User: The target is phosphatidylethanolamine-binding protein.

Target sequence: MIKRVSVLLLAMTLLMACQTENQTQEEEKGEIAMAITLQSSAFEEGGTIPARHTCEGDDVSPPLSWGDVPEGTKSIALICDDPDAPRGTWVHWVIYGLAPDMRELAEGIPAEKALSEGGSQGTNDFRRIGYGGPCPPKGPAHRYFFKLYALDAEIGLEAGASKSDLLDAMEGHILAQGQLMGMYQR

Starting minibinder sequence: DREEELRREKRALLNLLEQLYYAMAEAEAAALEEALRELLEEYESNEDGDFTEEDFREELERILYTYRRIMQYLQYRYERARELIEEYYEEELQ

Predicted complex (target, then binder):
Amino acid sequence: MIKRVSVLLLAMTLLMACQTENQTQEEEKGEIAMAITLQSSAFEEGGTIPARHTCEGDDVSPPLSWGDVPEGTKSIALICDDPDAPRGTWVHWVIYGLAPDMRELAEGIPAEKALSEGGSQGTNDFRRIGYGGPCPPKGPAHRYFFKLYALDAEIGLEAGASKSDLLDAMEGHILAQGQLMGMYQR
Amino acid sequence: DREEELRREKRALLNLLEQLYYAMAEAEAAALEEALRELLEEYESNEDGDFTEEDFREELERILYTYRRIMQYLQYRYERARELIEEYYEEELQ
């Protein structure tokens, strides 16, 4: 029973990837606000992202947790991207509208526009909703930055927004941010 | 019998997976064609000269790179899903 559910979930993951919107834009050059500690139980800062969280494995999102956010935080957002991609930054994950009291994202967030506990996922550069893991060309290791933002406003974006849409919506609203960097090489 | 039922289930899942893969590949090919058409139209309608031949070449290379990256990703996902299905039924048929 459980094994059949796992196989069906994998097949359904492939099916749900048909919802895409594509848009490319410039990266935000934000000023540093207060720092938030962002970490994962799957890898340390600067460490190797396990294959389980990459295109060479199960491609499930890594578990993440973070520390306190500033008073006045109304929502939390997260972006994962790879600035080392040959043709410019490659976006792997866009999340926004998380509750201000939220402190973690469990491993394996489903590729759905709406999150069960509140919030929305956007479209990554694989043209899919949710998390798409590291999949660099064979060669040097790439750096994958998970960036967390505490915002003084709720984000009025529909689900499926791009990184560019989220950066525009966050402009002027960032109270604090945190970062976790992992490496992956093919 | 039970063995025949499992083999039928396996075939059905593999067929569904393959159909999903080809549908996604077709959608990406259509997206590529649209991106190339839009790029050509932009270059041909260049009124100011601000969109140079070098800009066209760079954008073309970016579009082609994006397509290759997405198709590589889809292929890895397809192959992994296929492996899991094969492993599941291999175990059940023992």

Model: All structures and binding outcomes discussed here are computational predictions, not measurements.

User: What do R62N and I70M do together in the binder?

Model: The predicted effect is strongly negative. In helix 2, I70 nestles against target W90, F126 and R127, while R62 only grazes target T24 and R87. The variant cannot be placed reliably. Flexible methionine may fit that aromatic patch less well than branched isoleucine, but the pair leaves the cause open. The starting sequence remains the working design.

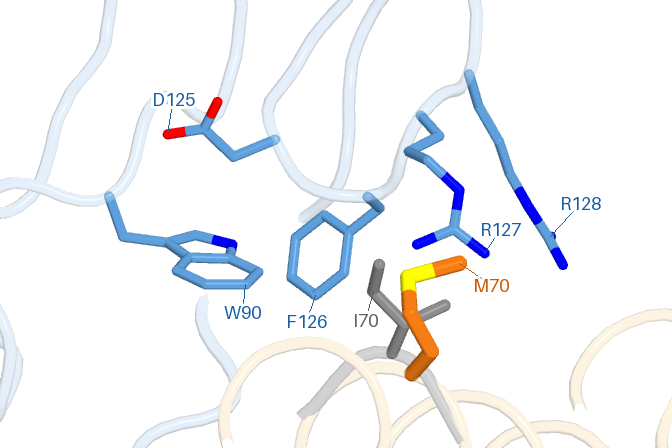
Binder I70M near target W90, F126 and R127, with the old side chain gray, the new one orange and target residues blue. Dashes in these pictures mark polar contacts in a single prediction; the description keeps to bonds found in a majority of the models.

User: What about E9L with Y88M?

Model: Predicted binding is about the same. E9 in helix 1 gives up a salt bridge to target R4, and Y88 in helix 2 gives up contact with target K3, R4 and V7. The binder shifts and neither replacement finds a lasting partner, suggesting these contacts are dispensable. Neither mutation is kept.

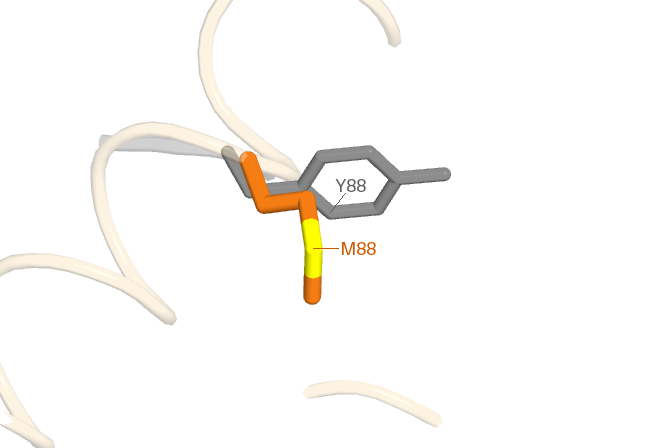
Binder Y88M, with the old binder overlaid on the new pose and no target residue near enough to draw.

User: And Y65K with R80T?

Model: This variant is predicted to bind far more weakly and is dropped. Binder Y65 rests its ring against target P86, R87 and W90, while R80 touches target G57 and pairs with D58. No dependable arrangement emerges afterward. Lysine would put positive charge beside target R87, and threonine cannot form the salt bridge, so either could be responsible.

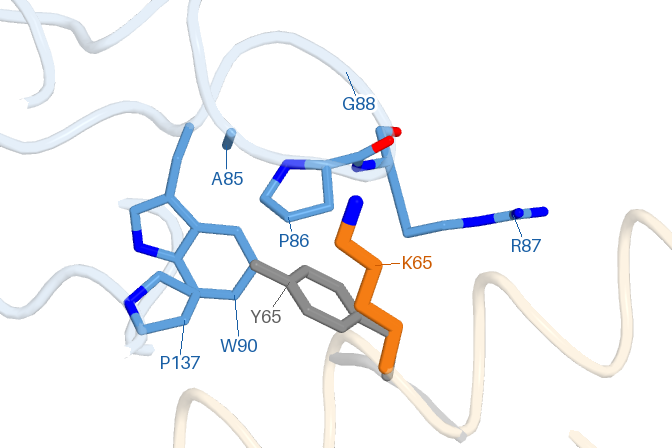
Binder Y65K overlaid on the earlier pose, near target P86, R87 and W90.

User: How does L17A fare?

Model: The predicted effect is neutral. Neither leucine nor the smaller alanine at this helix 1 position keeps consistent contact with the target. The working design retains L17.

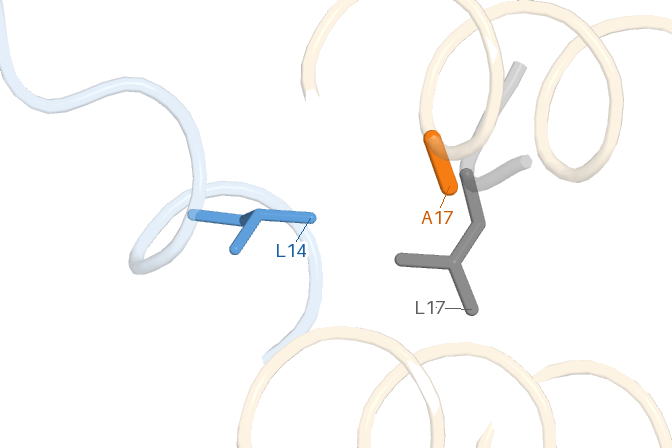
Binder L17A beside target L14.

User: What happens with E9D and E58F?

Model: Much weaker binding is predicted, so both are discarded. The shorter D9 loses the salt bridge to target R4, and F58 only brushes target R87, where E58 had no lasting contact. Elsewhere, binder I70, Y73 and L74 lose touch with target F126, C135 and R128, respectively, although binder Q72 reaches C135. Since losing the R4 bridge was tolerated earlier, the disturbance along helix 2 seems the likelier cause.

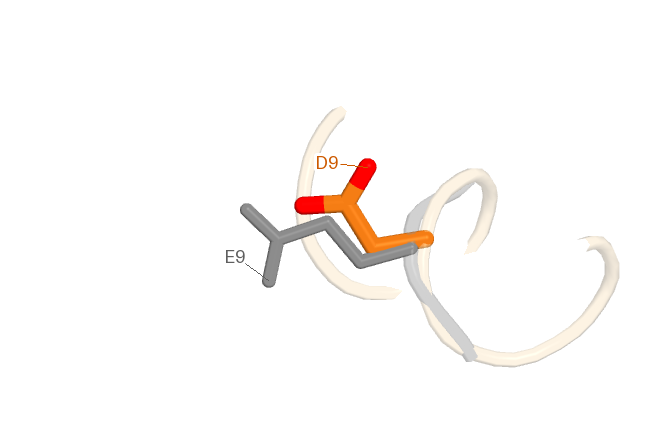
Binder E9D, with the old binder superimposed on the new pose and no target residue within drawing range.

User: What about L17M plus R77S?

Model: The predicted effect is sharply negative, and neither is kept. Binder R77 lies against target D59, forms a salt bridge with it and hydrogen-bonds to the backbone of D58. The variant has no convincing placement. Serine lacks both the reach and the charge for this acidic loop, making R77S the stronger suspect, though L17M is not excluded.

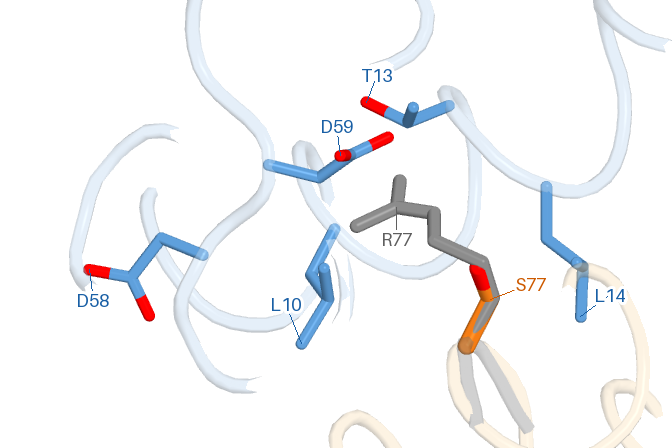
Binder R77S overlaid on the earlier pose, near target D58 and D59.

User: What does Y76L do?

Model: It is predicted to bind more tightly and becomes the working design. In helix 2, Y76 presses against target C55, C135 and R186 and hydrogen-bonds to R186. Leucine only skims those residues, but binder R77 now settles against target C55. Removing the rigid ring may let its neighbor seat better, outweighing the lost hydrogen bond.

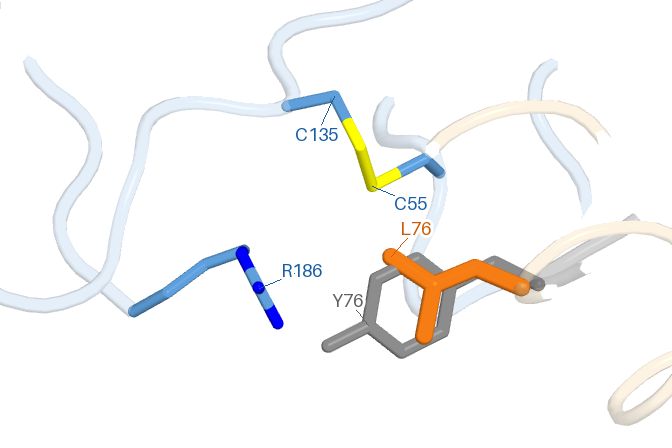
Binder Y76L beside target C55, C135 and R186.

User: And L76M at that same position?

Model: Predicted binding hardly changes, so L76 stays. Methionine makes fuller contact with target C55, C135 and R186 and also reaches E56. A nonaromatic, hydrophobic side chain seems to suit this spot, and extra contact brings no evident benefit.

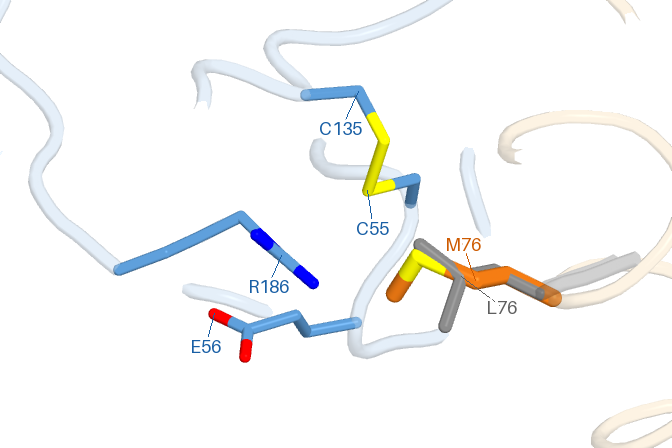
Binder L76M with target C55, E56, C135 and R186.

User: How does L17A behave now that Y76L is present?

Model: Again the predicted effect is neutral. A glancing contact with target L14 gives way to an equally faint one with L15, suggesting this side chain contributes little. The mutation is left out.

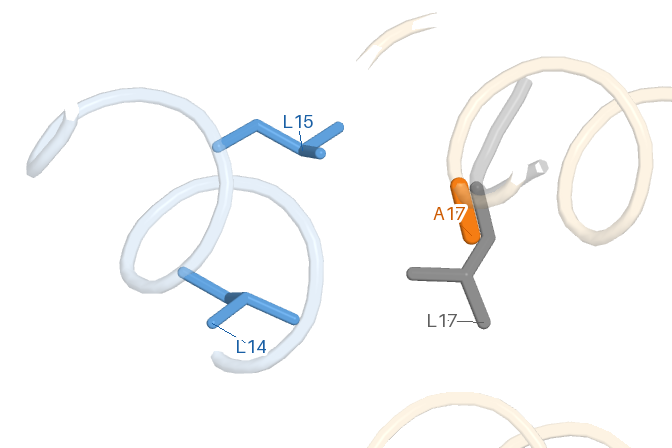
Binder L17A near target L14 and L15.

User: What about E28Q?

Model: The variant is predicted to bind much more weakly, so E28 stays. From helix 1, E28 lies against target R127 and forms salt bridges with R127 and R128. Glutamine is similar in size but uncharged, and with it the binder has no reliable docking position. That points to the negative charge as the essential feature.

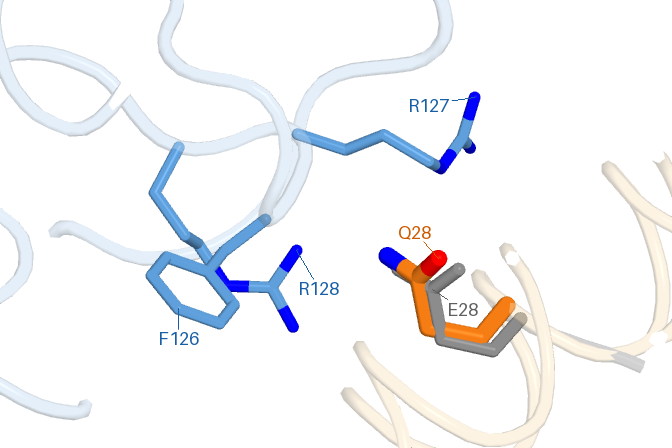
Binder E28Q overlaid on the earlier pose, beside target F126, R127 and R128.

User: What comes of combining R62N and T66A?

Model: The predicted effect is positive, and both join Y76L in the working design. Where R62 had no persistent contact, N62 hydrogen-bonds to target R87, and binder E58 gains a salt bridge to that arginine. A66 sits snugly against target W90, which T66 only grazed. Less positive charge near R87 and a smaller side chain against W90 could both help, but neither is isolated. R62N also appeared in the unfavorable pair with I70M, so its context evidently matters.

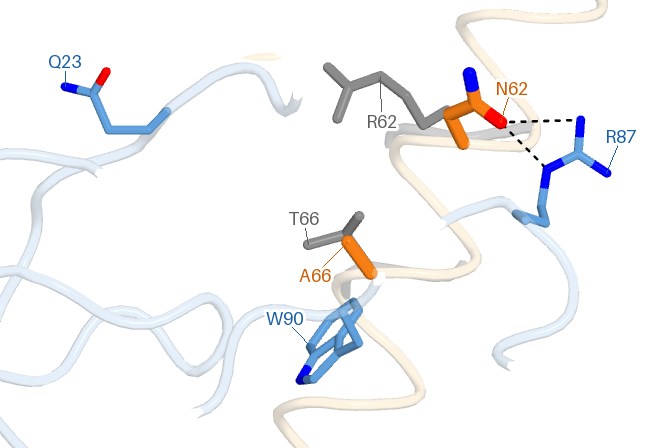
Binder T66A and R62N with target Q23, R87 and W90.

User: How does E28R turn out?

Model: Far weaker binding is predicted, and the mutation is rejected. It replaces the acidic partner of target R127 and R128 with another positive charge, and no trustworthy pose results. Repulsion is plausible, though E28Q suggests that losing the negative charge is enough.

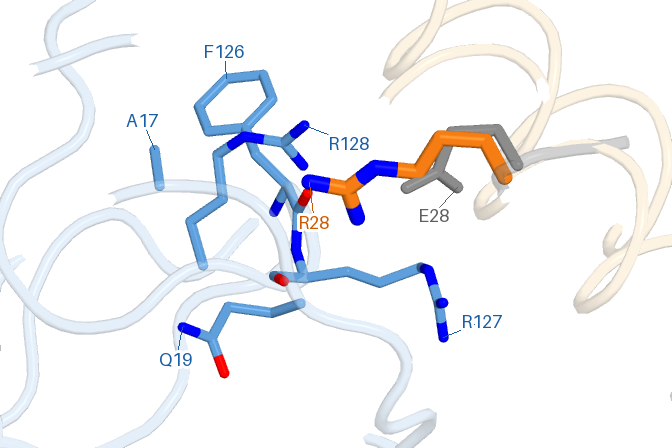
Binder E28R overlaid on the earlier pose, near target F126, R127 and R128.

User: And R69Y?

Model: It is predicted to bind about as tightly as the working design, which keeps R69. In helix 2, arginine leans on target W90. Tyrosine also touches target F126 and C135 and hydrogen-bonds to the C135 backbone. However, the binder shifts, its E28 no longer lying against target R127, nor its Y65 against W90. The gains and losses may cancel.

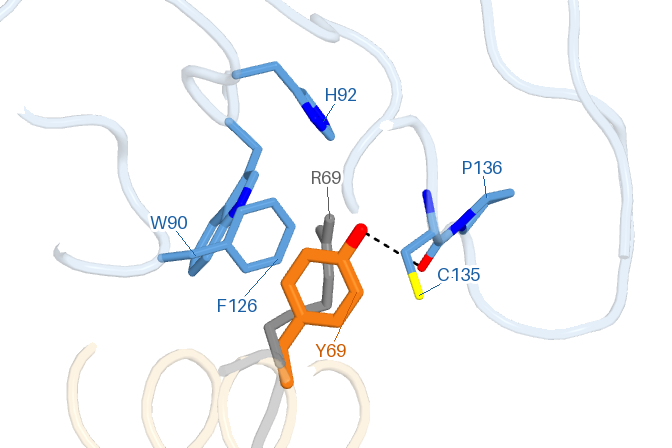
Binder R69Y near target W90, F126 and C135, with the old binder overlaid on the new pose.

User: What does R77K do?

Model: The predicted effect is negligible, and R77 stays. Lysine preserves the contact and salt bridge with target D59 but loses arginine's hydrogen bonds to the backbone of target C55, G57 and D58. The pose shifts, loosening binder E28 from target R127. Positive charge appears to matter more here than those hydrogen bonds.

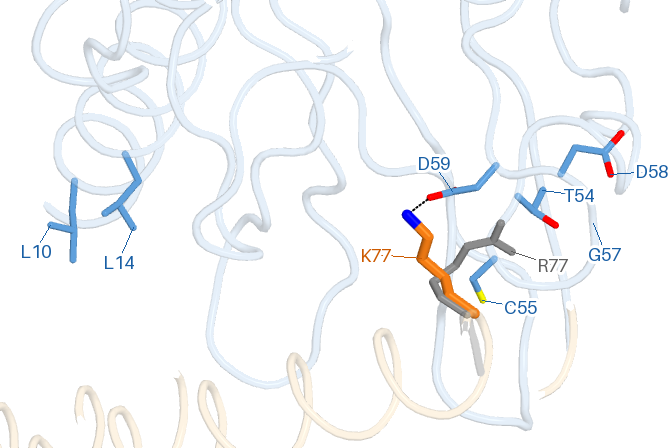
Binder R77K with target C55, G57, D58 and D59.

User: What if N46G accompanies R77K?

Model: Predicted binding is still about level, so neither is adopted. Binder position 46 lies in a loop and does not engage the target with either residue. The binder shifts again, and K77 holds the salt bridge to target D59 without the backbone hydrogen bonds.

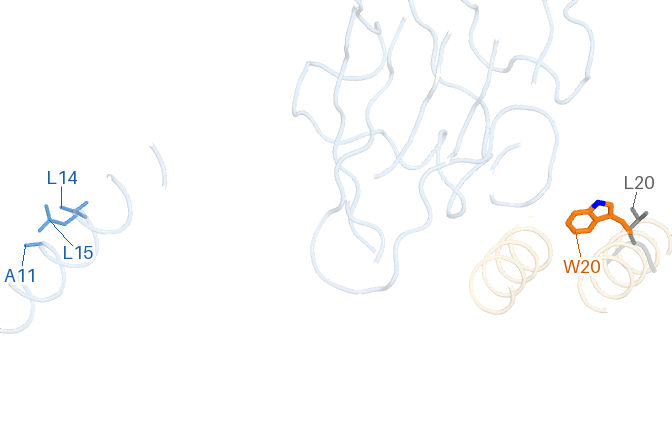
Binder L20W near target A11, L14 and L15.

User: That view shows L20W, which comes before the N46G and R77K pair. How does it compare with the same working design?

Model: Its predicted effect is neutral, and L20 stays. In helix 1, leucine rests against target L15, whereas the bulkier tryptophan makes no lasting contact, so this hydrophobic contact seems optional. The N46G and R77K pair that follows likewise sheds contacts at no predicted cost.

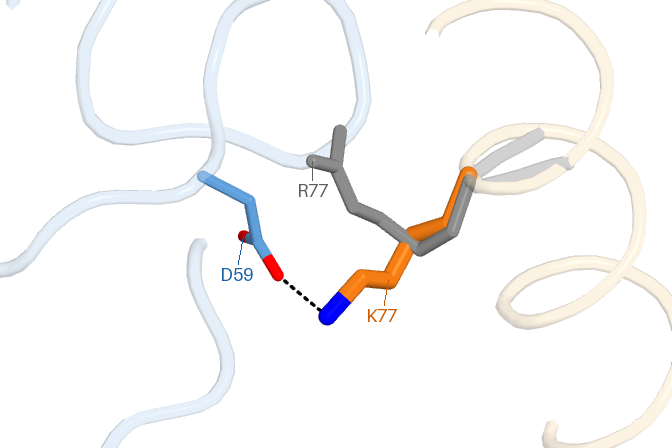
Binder R77K beside target D59, with the old binder overlaid on the new pose.

User: What about L84V?

Model: No real change in binding is predicted. Late in helix 2, L84 touches target L10, and the shorter valine loses that contact without apparent cost. The working design keeps leucine.

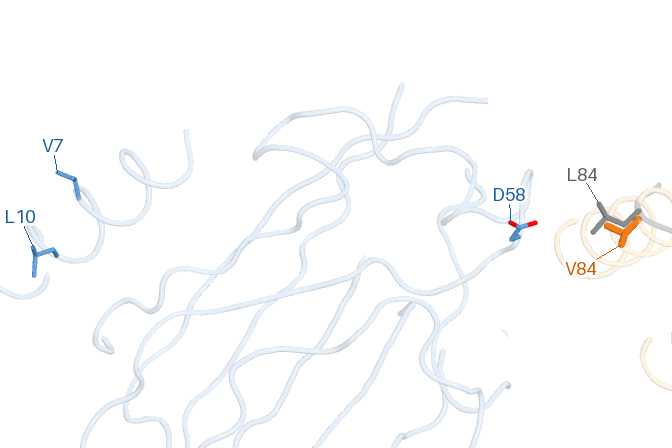
Binder L84V near target V7, L10 and D58.

User: How do R69W and L74W fare together?

Model: The predicted effect is negative, so both are dropped. W69 retains contact with target W90 and adds A85, P86 and P137, while W74 presses on target R128, which L74 only brushed. But the pose shifts: binder E28 loses its close fit to target R127 and its salt bridge to R128, and binder Y65 leaves W90. The large rings may displace more valuable interactions than they add.

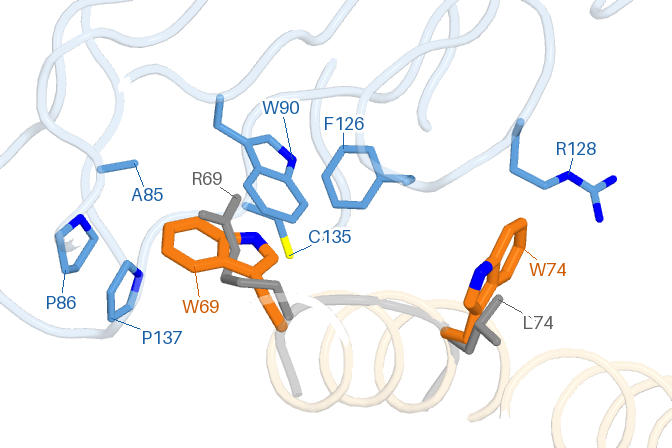
Binder R69W and L74W near target P86, W90 and R128, with the old binder overlaid on the new pose.

User: Which design is best overall?

Model: The design carrying R62N, T66A and Y76L, which has a confidently modelled interface and is predicted to bind more tightly than the start.

Final sequence: DREEELRREKRALLNLLEQLYYAMAEAEAAALEEALRELLEEYESNEDGDFTEEDFREELENILYAYRRIMQYLQLRYERARELIEEYYEEELQ

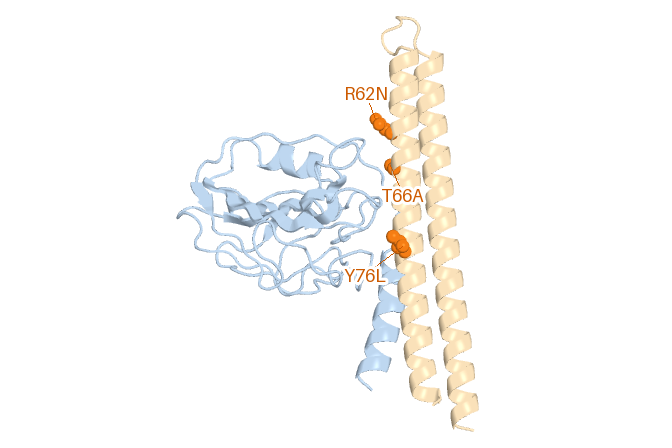
The whole final complex, with the target pale blue, the binder pale orange and side chains that differ from the start as orange spheres.

User: What does this target want from a binder?

Model: The predictions favor complementary charges around an aromatic patch. The clearest need is an acidic side chain at binder position 28, facing target R127 and R128. Position 77 appears to want a long, positive side chain, arginine or lysine, for target D59. Binder Y65 and I70 cover the region around target W90, and binder R80 pairs with target D58. These are worth preserving, though the evidence comes from paired mutations. Binder Y73 contacts target C55, D59, F126 and C135, but is never varied.

The predictions also favor N62 together with a small A66, facing target R87 and W90, and leucine or methionine over tyrosine at binder position 76. Contacts from binder positions 20, 84 and 88 to the target's N-terminal helix seem to matter little. They argue against neutralizing or reversing the charge at 28, and against placing tryptophans at both 69 and 74, where added contact comes with the loss of existing interactions.